The binder covers a patch of strands and loops on a putative thioesterase domain-containing protein from Chitinimonas. Leucines, prolines and tyrosines share this surface with acidic and basic side chains. The binder is a miniprotein of 81 residues in three helices.

Target sequence: MQKDWQTLLHASIPLAQAMQVRVQAQPDGRLALTVPLAPNRNDKGTGFGGSLATLATLAGWVETQRQLDQAGLGEGVEIVIQRGETEYLLPAEADFCACVLPLTAEDSERFCRLFARRGLARLTLQVALYCGELLVARFRGDYVAKRADGT

Starting binder sequence: SSEDAKRELRRLLRRLARLTRERKSLDPNKDAAPFNAVEEAMFEVVAQIRESKEDLSDEDFHARLAEAAARLRAFLSRLAN

Backbone model:
């Protein structure tokens, strides 16, 4: 059974509800986090930079949890972002989305193995932000996953 | 010049469309490294598109960006058929 990421985000993070985040599977199997432009506008009528960064942050948060879920390690995990960097390239002039760039099998296995062994692991993810098919920004996030009752 | 800037922008948009096609042909679950290499190339092209703004008025650039989005959508629609 596929996890209902959209419901989880809205229940866990009130800002995700205010932004009207939707989670959609893409044809290639990756998740896209999408928002309408209207509640995420800046004073010029394009995508607010804070919303772009937040959407990317949420995408990486979801992917970090998904990585652990797929490895059977997802119970009782706390995930926080430790560092985020956003590069804005073009204005987002319509609804926009965030998709996490895939991890290699090696990087995914290394992250999951370290977490399994120590209950604490870091994961660096790259996220692309699109307005339609147009790449408008890129985000890099350093996430920390920790077992909730670790230490 | 303005004519050179418009020509360069069209060249960049055509390259972006070809890279987008290439990305869509890759399976991110199997081909993560090549998928990400194409994404990096797309990012570099978009960065050059942003830099071409220096040679165009804000309104011309905005119009070209909107045209680029429409052309990219149309190009990808033809690939689906």
């Amino acid at each position: 059974m596929q996890k209902d990421w959209q419901t989880l985000l809205h229940a866990s993070i009130p800002l995700a509800q205010a932004m009207q985040v939707r989670v959609q599977a893409q044809p290639d199997g990756r998740l896209a986090l999408t928002v309408p432009l209207a509640p995420n506008r800046n004073d010029k009528g394009t995508g607010f930079g804070g919303s772009l960064a937040t959407l990317a942050t949420l995408a990486g948060w979801v992917e970090t949890q998904r990585q652990l879920d797929q490895a059977g390690l997802g119970e009782g995990v706390e995930i926080v972002i430790q560092r985020g960097e956003t590069e804005y390239l073009l204005p987002a002039e319509a609804d926009f989305c965030a998709c996490v760039l895939p991890l290699t099998a090696e990087d995914s296995e290394r992250f999951c193995r370290l977490f399994a062994r120590r209950g604490l692991a870091r994961l660096t993810l790259q996220v692309a932000l699109y307005c339609g098919e147009l790449l408008v920004a890129r985000f890099r996030g350093d996430y920390v996953a920790k077992r909730a009752d670790g230490t | 010049s303005s004519e050179d800037a418009k020509r360069e922008l069209r060249r960049l948009l055509r390259r972006l469309a070809r890279l987008t096609r290439e990305r869509k042909s890759l399976d991110p679950n199997k081909d993560a490294a090549p998928f990400n290499a194409v994404e990096e190339a797309m990012f570099e092209v978009v960065a050059q598109i942003r830099e071409s703004k220096e040679d165009l008025s804000d309104e011309d650039f905005h119009a070209r960006l909107a045209e680029a989005a429409a052309r990219l959508r149309a190009f990808l629609s033809r690939l689906a058929n």

Every effect reported here comes from how a structure prediction model rates the interface, so neither structures nor outcomes are measured. Each variant is built on and compared with the baseline, the best design up to that point. Substitutions are always in the binder.

## Variant 1: position 39

Q: Binder E39, in helix 2, rests against target L101 and hydrogen-bonds to target Y130. What does E39->A do?

A: Predicted binding is essentially unchanged, and the starting design remains the baseline. Alanine still touches L101 but cannot make the hydrogen bond, which suggests that this bond is dispensable. Binder F43 also shifts from target E87 and L89 toward A128.

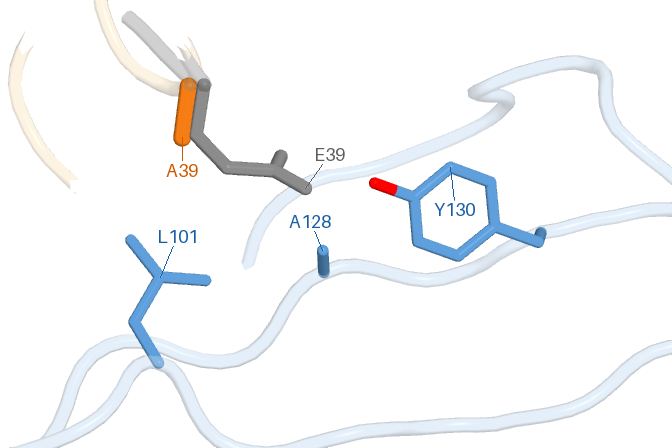
E39->A is shown near target L101, A128 and Y130, with the old side chain gray, the new one orange and target residues blue. In every panel, a dashed line is a polar contact in that particular model; the text counts only contacts that most of the models share.

## Variant 2: position 50

Q: Binder R50, in helix 2, lies along target L89 and hydrogen-bonds to the backbone of target Y88. How does R50->I fare?

A: It is predicted to weaken binding and is dropped. Isoleucine touches target L90 instead, and binder V46, F61 and H62 each lose a contact. Arginine probably suits this spot because it combines a long stem for packing with a tip that donates hydrogen bonds.

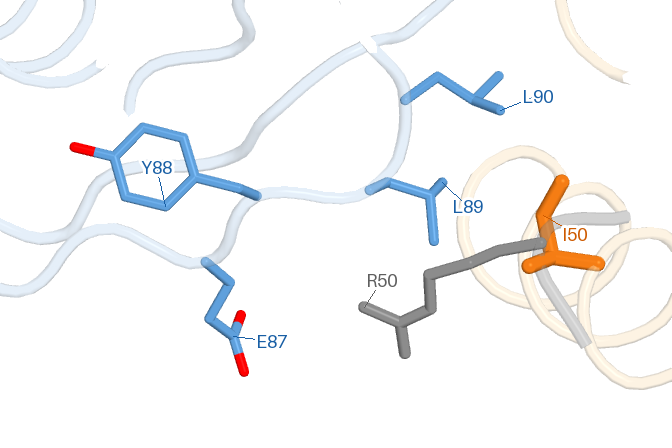
R50->I is shown with target E87, Y88, L89 and L90.

## Variant 3: positions 23, 28, 39 and 40

Q: Binder R23 in helix 1 engages target Y130 and E133, and binder P28 in the following loop sits against target D28, R30 and P102. Binder E39 meets target L101 and Y130, while binder E40 pairs with target R138. What follows from R23->F, P28->K, E39->M and E40->G?

A: The variant is far less likely to bind, by the model, and is discarded. It has no reliable placement, so its contacts cannot be read. Lost salt bridges and a helix-loosening glycine are plausible causes, but neither is tested alone.

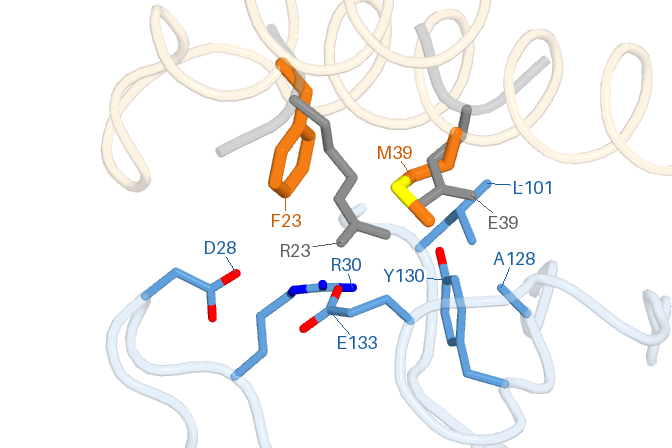
E39->M and R23->F are laid onto the earlier design's pose, near target R30, L101, Y130 and E133.

## Variant 4: positions 36, 47, 50 and 62

Q: Binder N36 touches target L101 and P102, hydrogen-bonding to the latter's backbone. Binder A47 grazes target L89, R50 holds target Y88 and L89, and H62 in helix 3 hydrogen-bonds to target E93. What about N36->M, A47->L, R50->V and H62->Y?

A: The predicted effect is strongly negative, so the baseline stands. Every new side chain finds a nonpolar partner: M36 at target L101 and P102, L47 at L89, V50 at L89 and L90, and Y62 at P91. The original hydrogen bonds vanish, however, and packing apparently cannot replace them.

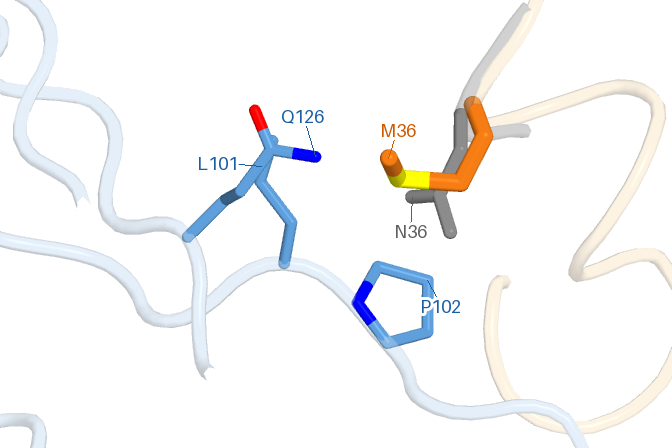
N36->M is shown with target L101, P102 and Q126.

## Variant 5: position 46

Q: Binder V46, in helix 2, nestles against target L89, L90 and L135. What is the effect of V46->T?

A: It is predicted to strengthen binding and becomes the baseline. Threonine keeps L89 and L90, although both it and binder F43 part from L135. Binder M42 now reaches target Y130, and binder A69 reaches target L134. Threonine has nearly valine's shape and shows no new hydrogen bond, so the gain may reflect a subtle reseating of the helices.

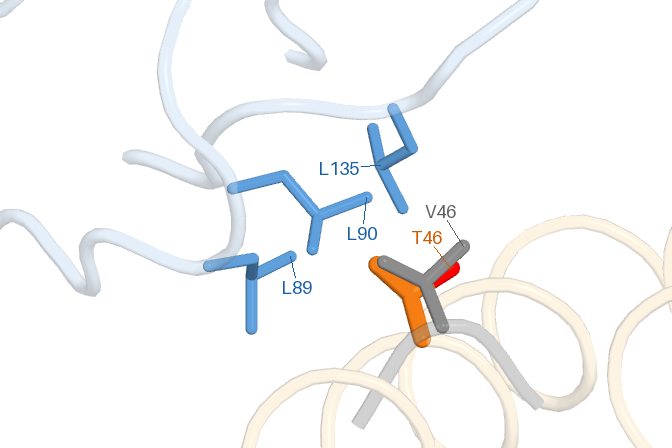
V46->T is shown with target L89, L90 and L135.

## Variant 6: positions 35, 39, 40 and 65

Q: Binder F35 leans on target R30 and P102, E39 meets target L101 and Y130, and E40 pairs with target R138. Binder L65, in helix 3, touches target L90 and L134. How do F35->L, E39->Q, E40->R and L65->K fare together?

A: This is expected to be a much weaker binder, and it is set aside. The model cannot place it with confidence. An arginine facing R138 and a lysine among leucines both look costly, though their shares are unknown.

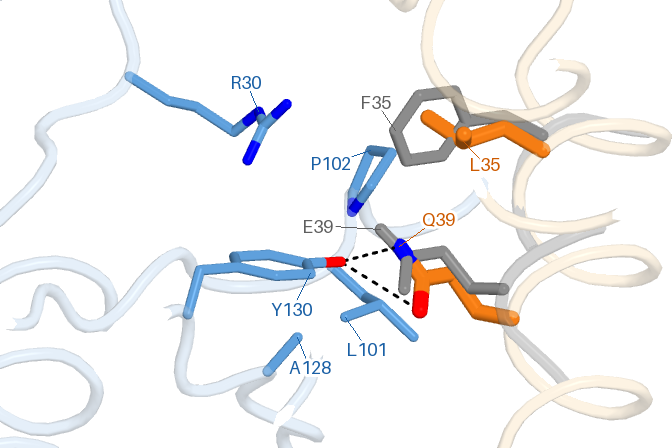
E39->Q and F35->L are shown with target R30, L101, P102 and Y130.

## Variant 7: positions 24, 29, 43 and 65

Q: Binder K24 forms a salt bridge with target E133, and binder N29 hydrogen-bonds to the backbone of target D28. Binder F43 covers target E87, L89 and R138, while L65 meets target L90 and L134. What comes of K24->H, N29->Y, F43->Q and L65->F?

A: The set is predicted to weaken binding and is not kept. H24 hardly reaches E133, while Y29 settles on target G29 and R30. Q43 touches target L135 and R138, F65 retains only L134, and binder E40 loses its salt bridge. Thinner packing around L89 and L90 may contribute.

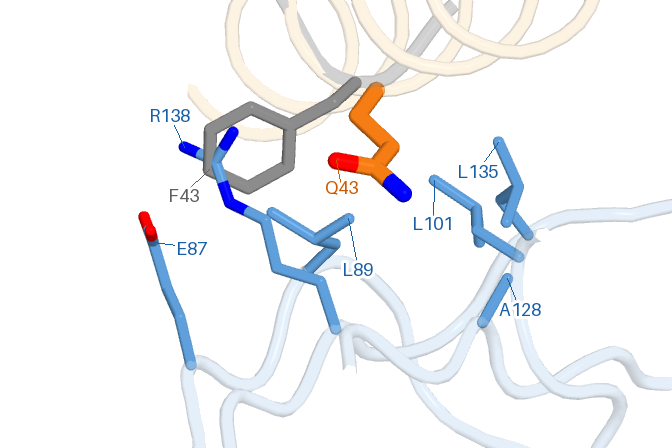
F43->Q is shown with target E87, L89, L135 and R138.

## Variant 8: position 35

Q: The ring of binder F35, in helix 2, lies against target R30 and P102. What happens with F35->W?

A: The predicted effect is neutral, and F35 stays. Tryptophan touches the same residues. Either flat ring can lie against arginine and proline, and the extra size seems to add nothing.

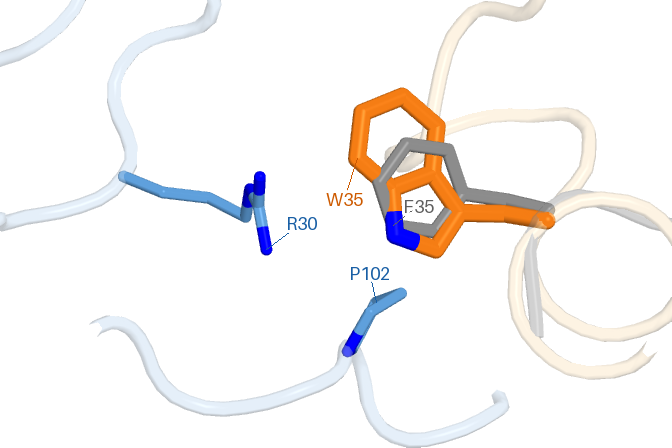
F35->W is shown with target R30 and P102.

## Variant 9: positions 24, 28, 46 and 50

Q: Binder K24 pairs with target E133, P28 touches target D28, R30 and P102, and T46 meets target L89 and L90. In this baseline, binder R50 pairs with target E87 as well as holding Y88 and L89. What do K24->Y, P28->N, T46->L and R50->K do?

A: By the model, binding becomes much less likely, and the baseline holds. No dependable pose emerges to explain why. Losing proline's rigidity or crowding position 46 could each play a part.

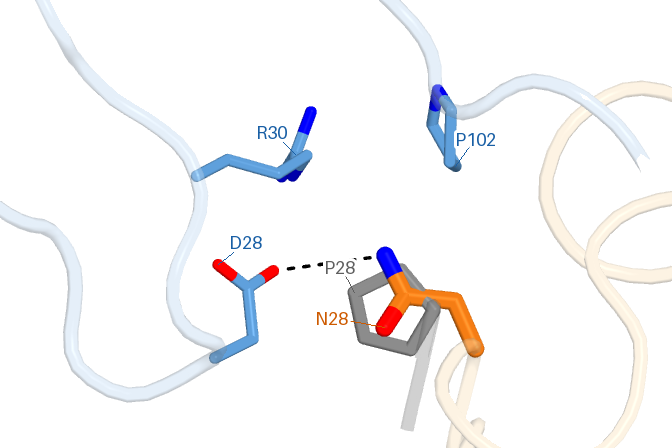
P28->N is shown with target D28, R30 and P102.

## Variant 10: positions 32, 35, 50 and 72

Q: Binder A32 touches target P102 and T104, and F35 touches target R30 and P102. Binder R50 engages target E87, Y88 and L89, and L72 in helix 3 rests on target E133. How does the design respond to A32->K, F35->V, R50->K and L72->K?

A: Predicted binding weakens sharply, and the variant is dropped. The binder shifts, leaving K32 and V35 without stable contacts and binder R23 detached from target Y130. K50 keeps only L89. K72 gains a salt bridge with E133, which apparently cannot offset the losses.

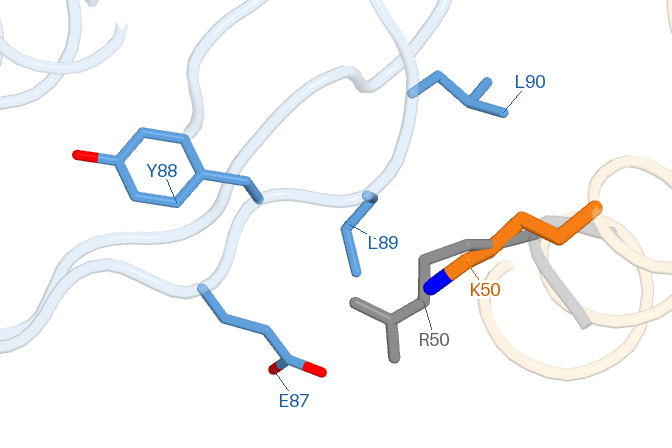
R50->K is shown with target E87, Y88, L89 and L90.

## Variant 11: positions 16, 23, 40 and 65

Q: Binder L16, in helix 1, brushes target L134, and R23 lies against and hydrogen-bonds to target Y130. Binder E40 pairs with target R138, and L65 meets target L90 and L134. What results from L16->V, R23->F, E40->Q and L65->Y?

A: The predicted effect is large and negative, so nothing carries forward. The pose is too uncertain to interpret. As in variant 3, position 23 loses its hydrogen-bond donor and position 40 its charge, making both suspects without isolating either.

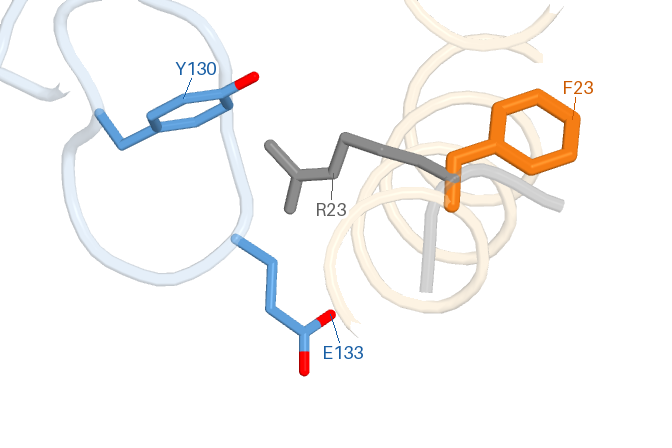
R23->F is shown with target Y130 and E133.

## Variant 12: position 24

Q: Binder K24, in helix 1, makes a salt bridge with target E133. What does K24->R do?

A: The variant is expected to bind about as well as the baseline, which is retained. Arginine keeps the charge but scarcely contacts E133, suggesting that a close salt bridge here adds little.

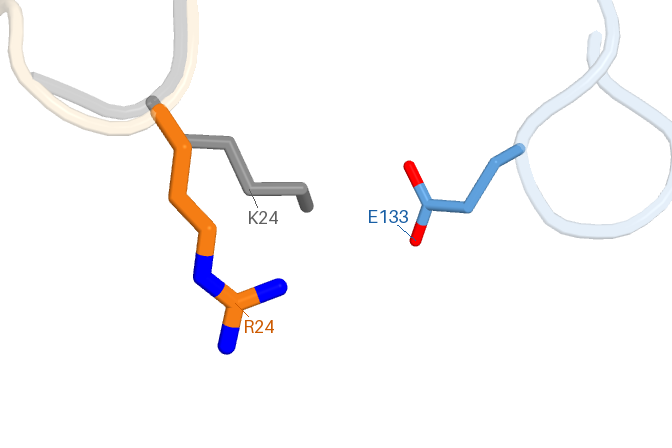
K24->R is shown with target E133.

## Variant 13: positions 24, 28, 61 and 76

Q: Binder K24 pairs with target E133, and P28 sits against target D28, R30 and P102. In helix 3, binder F61 touches target L90 and L76 touches target E133. What is the outcome of K24->H, P28->V, F61->N and L76->Y?

A: This is expected to be a weaker binder and is left behind. H24 hydrogen-bonds to E133, and Y76 still touches it. V28 loses R30, and N61 has no lasting contact. The small, polar asparagine may leave L90 poorly covered, although the loop change could matter too.

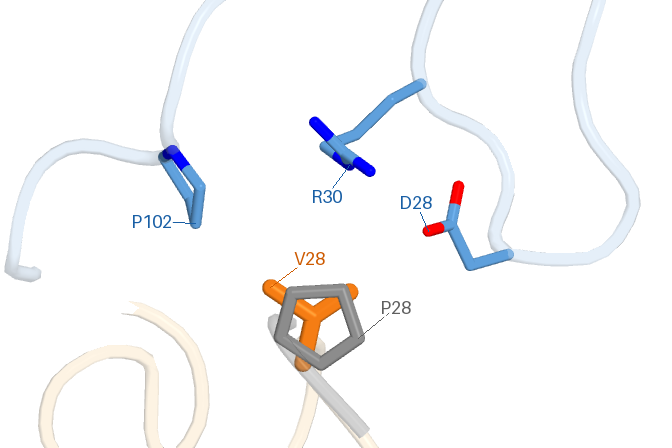
P28->V is shown with target D28, R30 and P102.

## Variant 14: position 76

Q: Binder L76, late in helix 3, rests against target E133. How does L76->Y fare alone?

A: Predicted binding holds level, and L76 stays. Tyrosine keeps the contact, binder E39 gains a backbone hydrogen bond with target R138, and binder H62 loses its bond to target E93. Position 76 seems tolerant, so the decline in variant 13 probably involves its other substitutions.

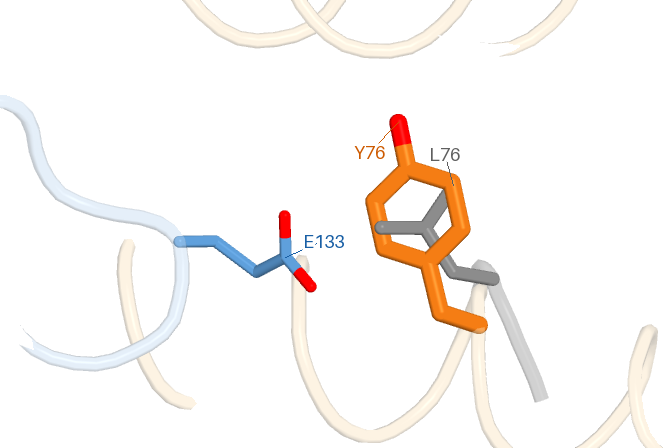
L76->Y is shown with target E133.

## Variant 15: positions 28, 29, 43 and 47

Q: Binder P28 touches target D28, R30 and P102, and binder N29 hydrogen-bonds to the backbone of target D28. Binder F43 covers target E87, L89 and R138, while A47 skims L89. What do P28->R, N29->W, F43->R and A47->S bring?

A: The variant is less likely to bind, by the model, and is not adopted. W29 keeps the hydrogen bond, and S47 still skims L89. R28 pairs with target D28 but sits near R30. Likewise, R43 pairs with target E87 but sits near R138, and binder R50 loses its own bridge to E87. Repulsion and competition may cancel the new attractions.

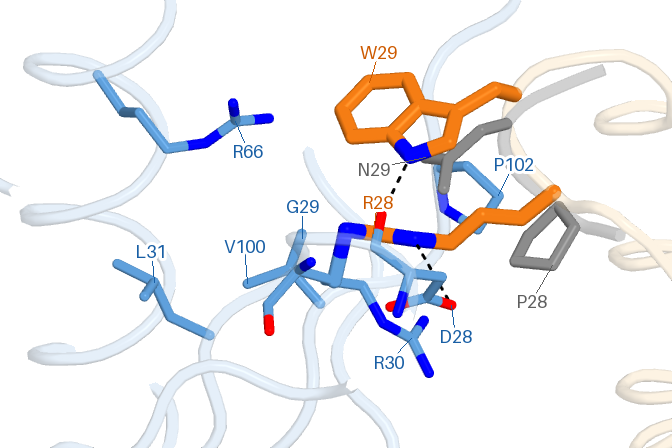
P28->R and N29->W are shown with target D28, G29, R30 and P102.

## Variant 16: positions 17, 23, 40 and 42

Q: Binder A17, in helix 1, has no regular target contact. Binder R23 touches and hydrogen-bonds to target Y130, E40 pairs with target R138, and M42 touches Y130. What follows from A17->E, R23->K, E40->D and M42->I?

A: The predicted effect is positive, and all four enter the baseline. E17 stays off the interface, K23 keeps the hydrogen bond, and D40 keeps the salt bridge. I42 moves to target L135, which binder F43 also regains, while binder E39 packs against Y130 and A69 leaves target L134. Better packing with the polar links preserved is a plausible reason, but no single substitution can take the credit.

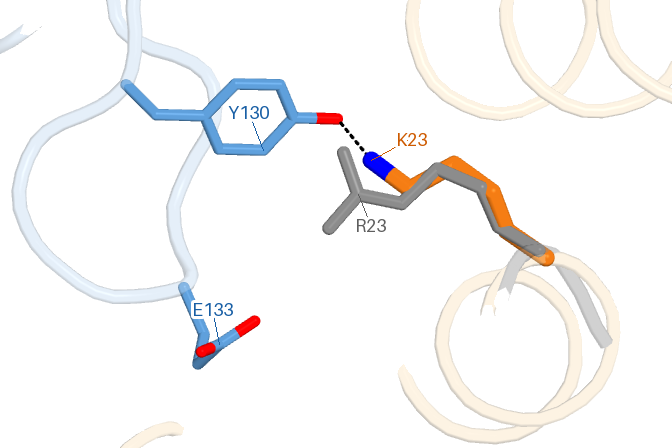
R23->K is shown with target Y130 and E133.

## Variant 17: position 51

Q: Binder E51, in helix 2, makes no persistent contact with the target. What is the effect of E51->D?

A: Predicted binding stays much the same, and E51 is kept. Aspartate also stays clear of the target, though binder A69 regains target L134. Shortening an acid away from the interface probably changes little.

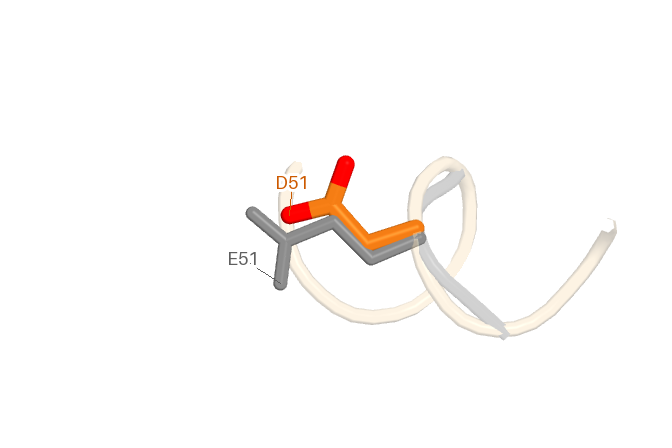
E51->D is shown with no target residue close enough to be drawn.

## Variant 18: position 35

Q: In the current baseline, binder F35 still lies against target R30 and P102. How does F35->W fare here?

A: The model finds it about equally likely to bind, so F35 remains. Tryptophan has the same partners, again suggesting that either ring serves.

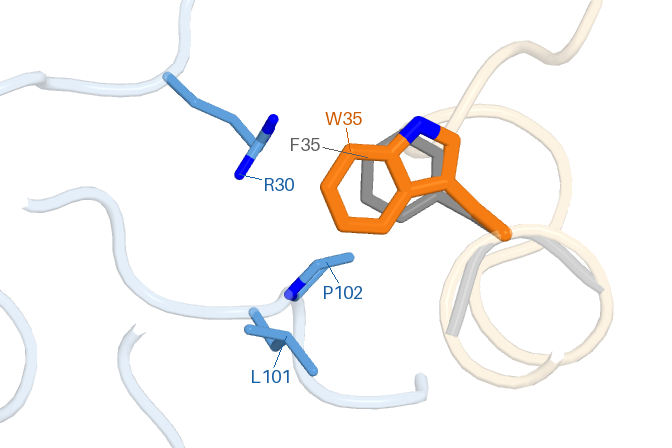
F35->W is shown with target R30, L101 and P102.

## What the predictions favor

The best design is variant 16, which carries V46->T together with A17->E, R23->K, E40->D and M42->I. It is expected to be a much stronger binder than the starting design, and its interface is modelled with confidence.

Final binder sequence: SSEDAKRELRRLLRRLERLTREKKSLDPNKDAAPFNAVEDAIFEVTAQIRESKEDLSDEDFHARLAEAAARLRAFLSRLAN

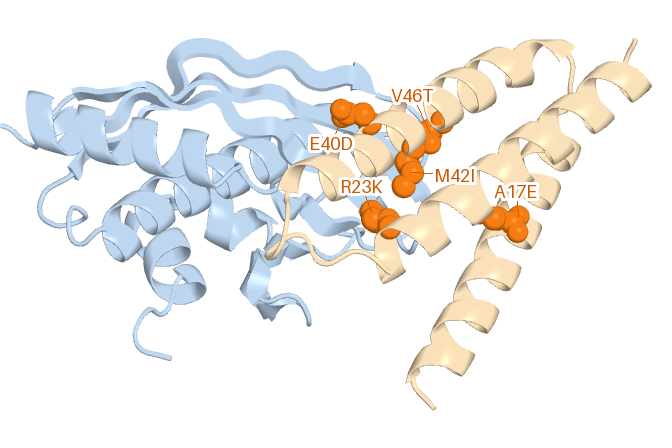
The whole final complex is shown with the target pale blue, the binder pale orange and the side chains that differ from the start as orange spheres.

Helix 2 carries most of the interface. Over target L89, L90 and L135, the predictions favor threonine rather than valine at binder position 46, with nonpolar I42, F43, F61 and L65 around it. Binder R50 does better than isoleucine, probably because it reaches the backbone of target Y88 and can pair with E87. These preferences at 46 and 50 rest on single substitutions.

Other preferences are less certain because they come from combined changes. The favored designs keep an acid at binder position 40 facing target R138, and lysine or arginine at 23 for target Y130. Around target P102, they keep binder P28, a small A32, an aromatic ring at 35 and the hydrogen-bonding N36. Binder positions 24, 39, 51 and 76 each tolerate the substitution tested alone.

The predictions argue against trading polar links for nonpolar packing, putting charges among the target's leucines, and placing arginine beside target R30 or R138. They favor modest changes in shape that preserve each position's polar partners.